Q: The target is Tn5044 transposase from Photobacterium damselae, possibly just one domain: MASIDRTASPRFYKQLSEKELSDHYVLDDKELSFARRNTRSDRGYLIIAVMLKTRRQLGYFPALNKIPVQIIFHISKQLNLTSIVWKADEKHDGKMLHRYRSSCRKFLESSPFTEKGKKLVITSVRNAALTMSDPADLINVAIEALVNSGIELPAFSTLDRLVSHERHLIHEKLYLEIT

The starting design is a 94-residue minibinder: MDYDDLAAAFGPLEGDGIEIAVEQADDEDLIVQVRFPASTPDDEVAAVSEAVVREARRRFRRRHGRPARVFLAVERVADDGSSTREMASSIEPD

Folding the sequences together gives this model.
Amino acid sequence: MASIDRTASPRFYKQLSEKELSDHYVLDDKELSFARRNTRSDRGYLIIAVMLKTRRQLGYFPALNKIPVQIIFHISKQLNLTSIVWKADEKHDGKMLHRYRSSCRKFLESSPFTEKGKKLVITSVRNAALTMSDPADLINVAIEALVNSGIELPAFSTLDRLVSHERHLIHEKLYLEIT
Amino acid sequence: MDYDDLAAAFGPLEGDGIEIAVEQADDEDLIVQVRFPASTPDDEVAAVSEAVVREARRRFRRRHGRPARVFLAVERVADDGSSTREMASSIEPD
Repeated sequence: MASIDRTASPRFYKQLSEKELSDHYVLDDKELSFARRNTRSDRGYLIIAVMLKTRRQLGYFPALNKIPVQIIFHISKQLNLTSIVWKADEKHDGKMLHRYRSSCRKFLESSPFTEKGKKLVITSVRNAALTMSDPADLINVAIEALVNSGIELPAFSTLDRLVSHERHLIHEKLYLEIT
Repeated sequence: MDYDDLAAAFGPLEGDGIEIAVEQADDEDLIVQVRFPASTPDDEVAAVSEAVVREARRRFRRRHGRPARVFLAVERVADDGSSTREMASSIEPD
């Protein structure tokens, strides 16, 4: 099992610099147009814009309550929003959020993590596990394979579980061959 | 920016599980996050949140001579450490 801190897994770090905000969390004209045309309210406009930029940076859609407020406010300033209402949860807004995620996937031309993504991780990890043993390195192999194939990253716990299982199977197989 | 002065101003509003943090303070913007126990009544959340914004605006205006853009994030934290972030609001700088 691996700690996320020992991997290159994309995630939010505890301190966001102004450089990171300006480099990664500014929408270009195409992104602004996308966000505007897919929403009718300022609330929706902010949510989808934040969702798009965080998805683009991370390779997955983070939980809304885990998005640093600095990113939300940075983007809200770019959108010229004078009043912000950031209230969105999966129970109350589930259909809206699902629609926004689908729109973002279409705009980014990305594929969700499905059985195809799972097979890719398993295959990549099996090959890598023949020559490397560190769970964090194997997780990085899985991440790289998914990103190179344009597949949305699953939750870290999903990668950790898949890698640990495959690592165990390979280790068990090698033990039986030697003994 | 004087984070210690702001922290001192928020002290009377903290307690009983209520935590106030200044997440960003620069020449134009203040980002303040208030964390409440999940069981906190809605009217208390509103009252404390309004007091936080009022005090932040007053301190910024005193120091800089102009209105601040104050962004408030409210978080409700359950006993198991899970949380929901309910809203953020901003106030016109003018």

Where do they meet?

A: The binder's sheet lies against a target helix bearing V69, Q70, F73 and K77. Its fourth strand runs beside target N65 and the stretch from T82 to K87. All structures and effects here are computed, not measured in experiments.

Q: Take Q33V... rather, in full, Q33->V + A88->L + S89->W. Binder Q33 grazes target V69, A88 grazes I84, V85 and W86, and S89 grazes I84. Is predicted binding better or worse?

A: Neither, it should be similar. The new side chains still only brush the target, so the extra bulk apparently goes unused.

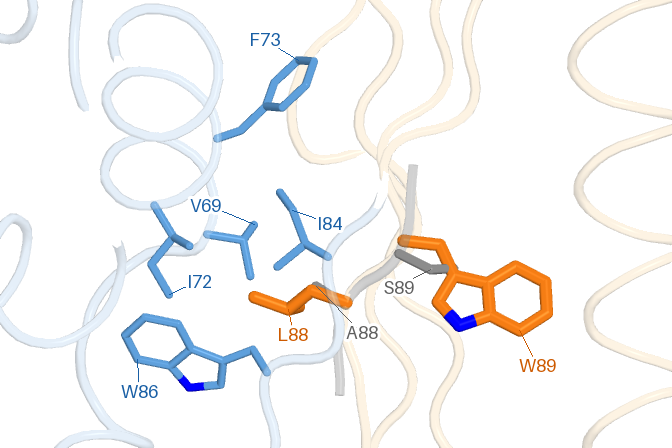
S89->W and A88->L near target I84 and W86, with old side chains gray, new ones orange and target residues blue. These views use one predicted model apiece and draw its polar contacts as dashes; some don't hold up in repeat predictions, and the text doesn't count them.

Q: Binder D29 forms a salt bridge with target K77, L72 has no steady partner, and E86 rests against K87. Is D29->R + L72->M + E86->K expected to bind worse?

A: Yes, far worse, with no reliable pose. Placing positive charges beside two target lysines may cause repulsion.

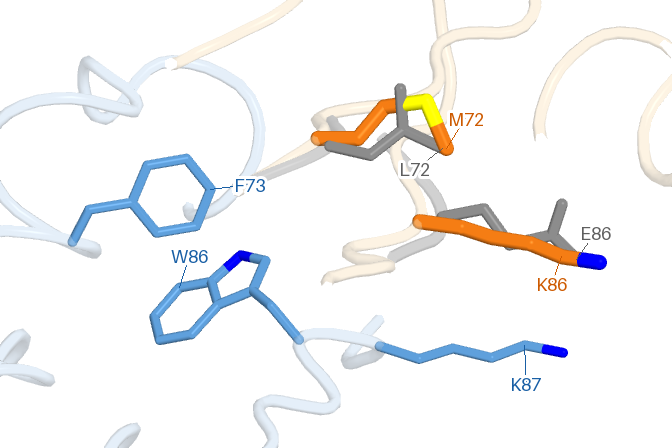
E86->K and L72->M near target F73, W86 and K87.

Q: Binder F71 contacts target F73, while R85 touches N65 and V69 and hydrogen-bonds to the N65 and I67 backbone. Is F71->Y + R85->M worth synthesizing for tighter binding?

A: Probably not; predicted binding is unchanged. Y71 adds target K77, and M85 bonds backbone to backbone with N65 and touches W86, perhaps offsetting the lost arginine bonds.

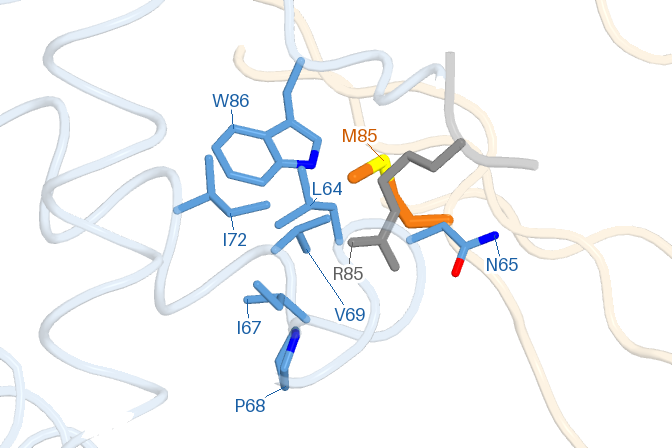
R85->M near target N65, I67 and W86.

Q: Does L72->V + E86->L, replacing the binder's unpartnered leucine and its glutamate against target K87, enhance predicted affinity?

A: No, it falls sharply, and no convincing pose emerges. Leucine cannot complement the lysine's charge, though valine might also disturb the binder's fold.

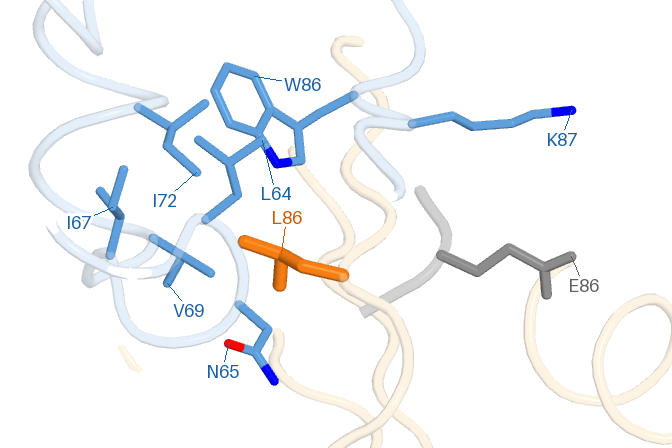
E86->L near target W86 and K87.

Q: F71->A + R85->P replaces the binder's ring against target F73 and its arginine at N65 and I67. Would the predictions prefer it?

A: No, the running best wins by far, and the variant's placement is uncertain. Alanine removes a broad packing surface, and proline probably disrupts the strand.

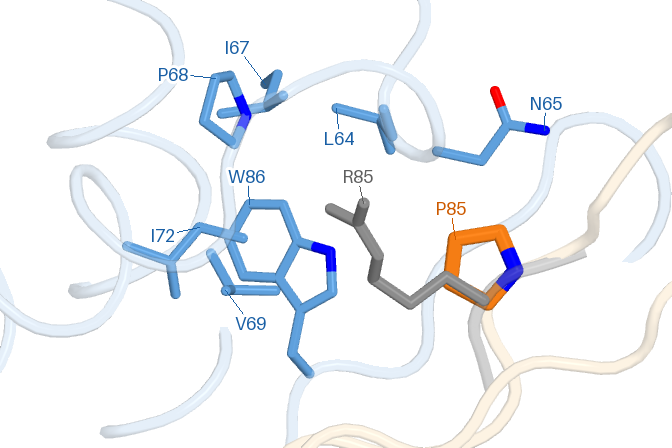
R85->P near target N65, I67 and V69.

Q: Binder D29 pairs with target K77, and A88 skims I84 through W86. Is predicted binding better or worse after D29->N + A88->T?

A: Much better, making this the running best. N29 trades the salt bridge for contact with target F73, and T88 settles against V85. Binder F71 gains V69 and I72, and E23 gains Q70. Threonine suits strands and may improve the seating, but neither mutation is tested alone.

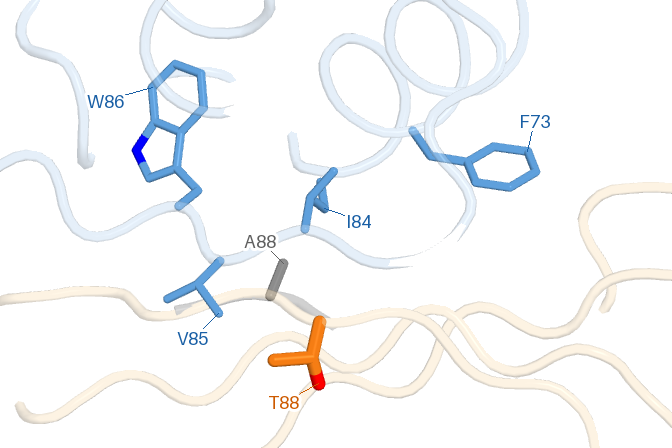
A88->T near target I84, V85 and W86.

Q: Binder M87 now touches target V69, I72 and W86, pairing with W86's backbone. T88 contacts V85, and S89 bonds to T82's backbone. Is M87->F + T88->A + S89->A expected to bind worse?

A: Yes, much worse. F87 only grazes W86 and K87, A88 takes over the backbone bond, and A89 meets V85. The strand seems to slip, losing bonds to target N65.

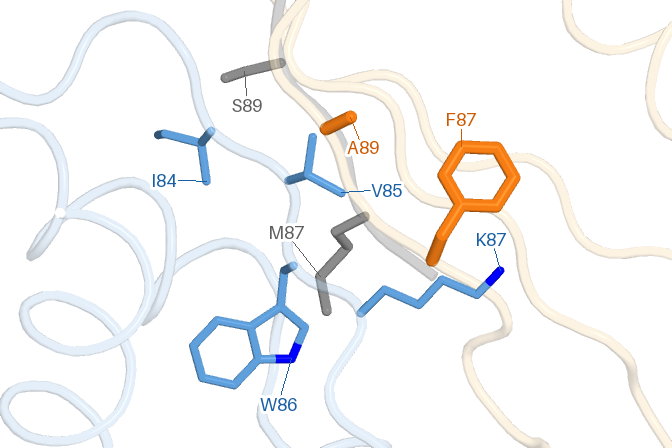
M87->F and S89->A near target I84, V85 and W86.

Q: Binder F71 covers target V69, I72, F73 and I84, while M87 reaches V69, I72 and W86. Is F71->M + M87->I worth making?

A: No, it is predicted to bind far worse. M71 keeps only F73, I87 loses V69, and binder A25 leaves F73. Thinner hydrophobic coverage may be responsible.

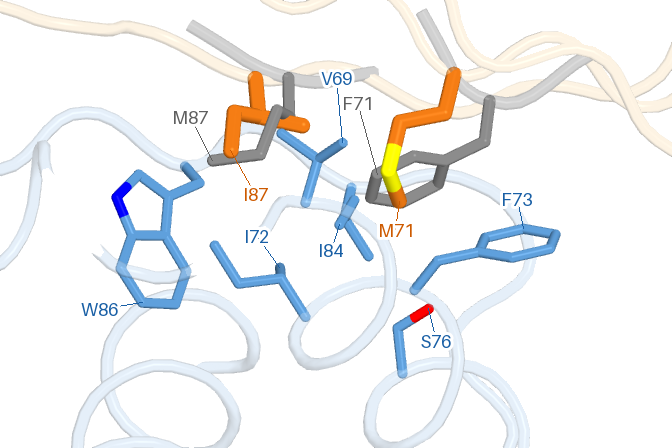
M87->I and F71->M near target V69, I72, F73 and W86.

Q: Binder E75 brushes target N65, and E86 now forms a salt bridge with K87. Does E75->L + E86->L enhance computed affinity?

A: No, it is greatly diminished. L75 has no steady partner and L86 only skims N65. Losing the charge pair plausibly loosens the strand.

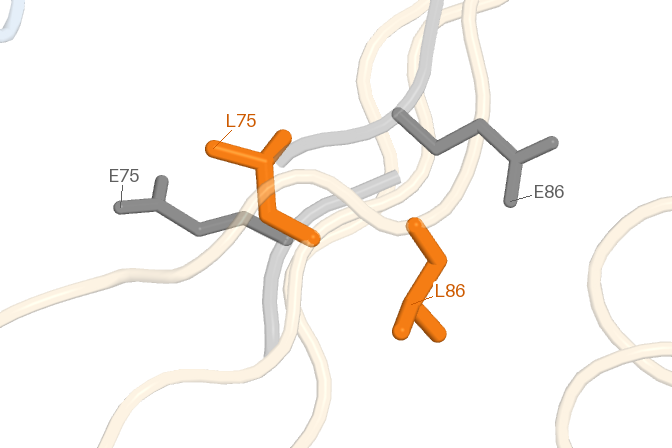
E86->L and E75->L, with no target residue close enough to draw.

Q: Binder E23 hydrogen-bonds to target Q70, R69 bonds to T82's backbone, and A73 touches V69. Would the predictions prefer E23->K + R69->K + A73->I?

A: No, the running best is far ahead, and no dependable pose appears. The lysines may not reproduce those bonds, and isoleucine could crowd target V69.

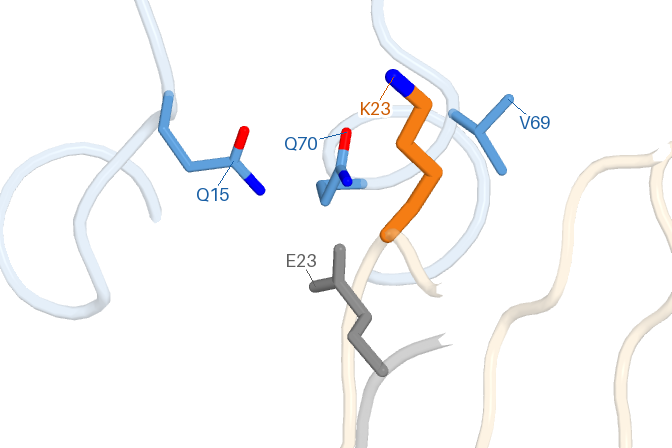
E23->K near target V69 and Q70.

Q: Binder A25 sits against target F73, and E75 brushes N65. Is predicted binding better or worse after A25->E + E75->D?

A: Far worse, without a trustworthy pose. A carboxylate probably fits poorly against the aromatic ring, though D75 may contribute.

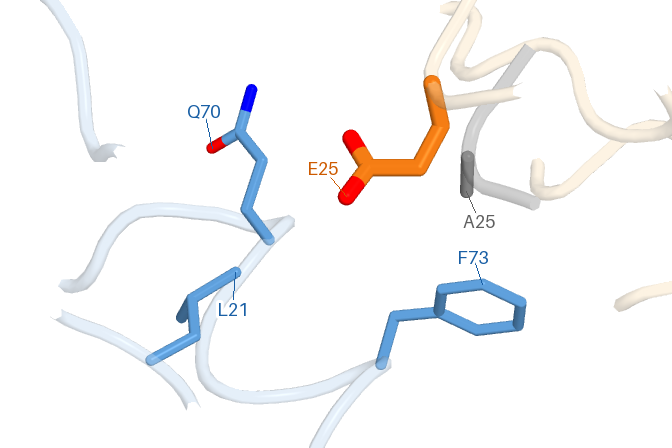
A25->E near target Q70 and F73.

Q: Is E86->L + S89->A, replacing the binder's partners for target K87 and the T82 backbone, expected to bind worse?

A: Yes, considerably. The binder shifts: L86 and T88 meet target W86, A89 has no steady contact, and bonds to N65 disappear. The polar side chains may have held the strand in register.

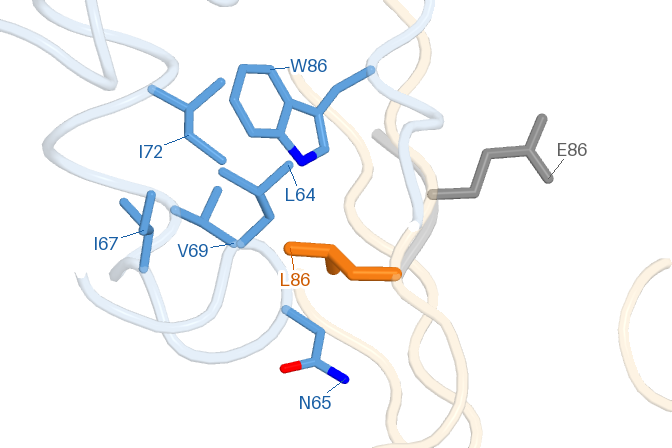
E86->L near target N65 and W86.

Q: Binder A73 touches target V69, while S82 has no steady contact. Is A73->R + S82->L worth synthesizing?

A: No, predicted binding is far worse and the pose unresolved. Arginine is probably too large and charged beside that valine.

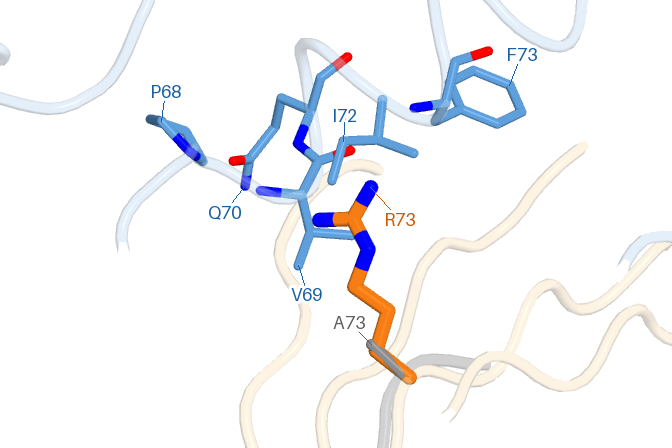
A73->R near target V69, I72 and F73.

Q: Binder D26 forms a salt bridge with target K77, I31 contacts Q70 and F73, and F71 covers the hydrophobic patch. Does D26->S + I31->W + F71->Y enhance predicted affinity?

A: No, it drops steeply, with no credible pose. Y71 was tolerated in another background, so tryptophan crowding or the lost salt bridge seems likelier to blame.

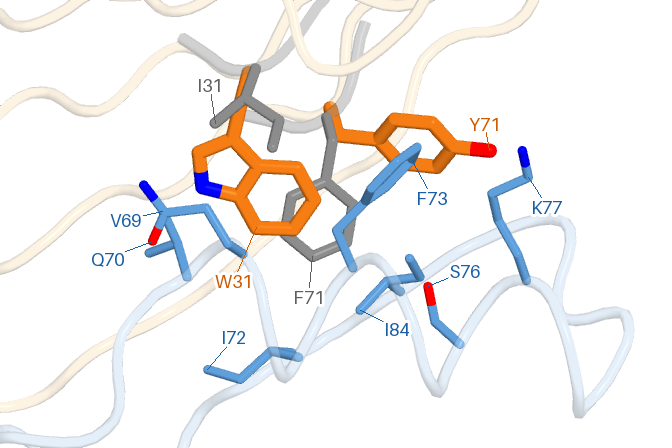
F71->Y and I31->W near target Q70, F73 and K77.

Q: Binder A25 touches target F73, F71 spans V69, I72, F73 and I84, and M87 reaches V69, I72 and W86. Would the predictions prefer A25->P + F71->M + M87->I?

A: Yes, it should bind better, and it becomes the running best. P25 holds F73, M71 touches V69 and F73, and I87 keeps its W86 packing and backbone bond. Without P25 the other two mutations fared far worse, so proline makes the difference here, perhaps by stiffening the loop against F73.

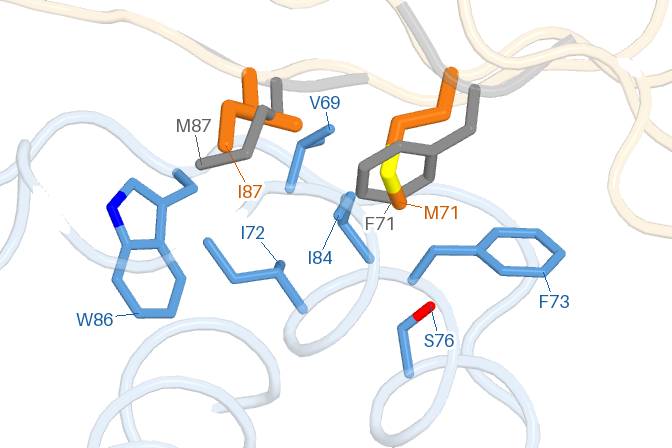
M87->I and F71->M near target V69, F73 and W86.

Q: Binder D26 pairs with target K77, and R85 now bonds to the L64 and I67 backbone and touches N65. Is predicted binding better or worse after D26->N + R85->A?

A: Much worse, with no well-defined pose. Asparagine lacks the charge and alanine the reach, so two anchors probably go together.

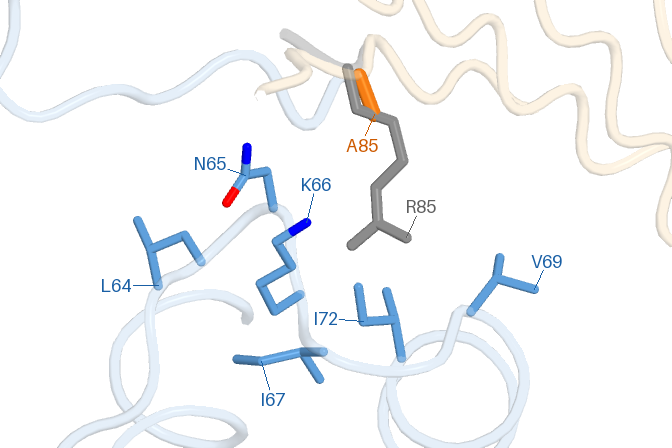
R85->A near target L64, N65 and I67.

Q: Binder S83 hydrogen-bonds to target N65, and R85 holds the L64 and I67 backbone. Is S83->N + R85->Q expected to bind worse?

A: No, about equally, so the running best stays. N83 bonds to N65 and K66, while Q85 keeps N65 and I67 but loses L64. One polar network seems to replace another.

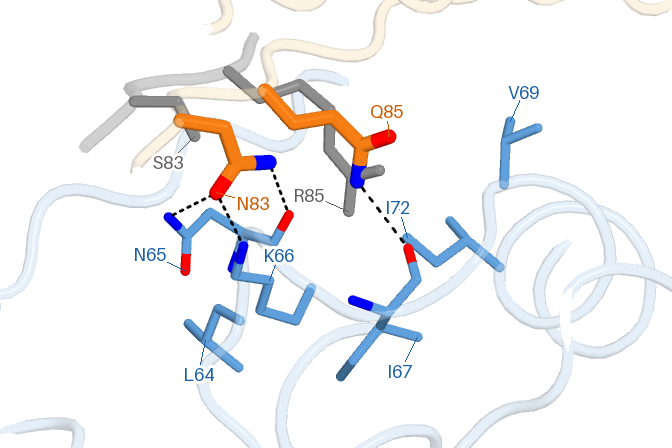
R85->Q and S83->N near target N65, K66 and I67.

Q: Which design is best overall?

A: The one carrying A25->P + D29->N + F71->M + A88->T + M87->I, predicted to bind far better than the start: MDYDDLAAAFGPLEGDGIEIAVEQPDDENLIVQVRFPASTPDDEVAAVSEAVVREARRRFRRRHGRPARVMLAVERVADDGSSTREITSSIEPD

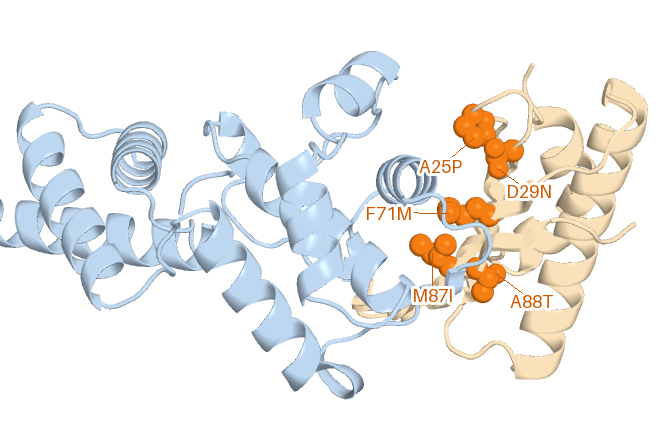
The final complex, with the target pale blue, the binder pale orange and changed side chains as orange spheres.

Q: What does this target want from a binder?

A: The predictions favor close packing around target V69 and F73, supplied by binder P25, N29, I31 and M71, with methionine succeeding only alongside the proline. They also favor a strand paired with target I84 through W86, using binder I87, T88 and S89.

Around that core, they favor acids at binder 26 and 86 facing target K77 and K87, hydrogen bonds from 23, 69 and 83, and a long side chain at 85, where arginine, methionine and glutamine all appear tolerable.

They argue against removing those acids, adding charge at binder 25, adding bulk at 31 or 73, and putting alanine or proline at 85. Those mutations always came with others, so each warning is an inference.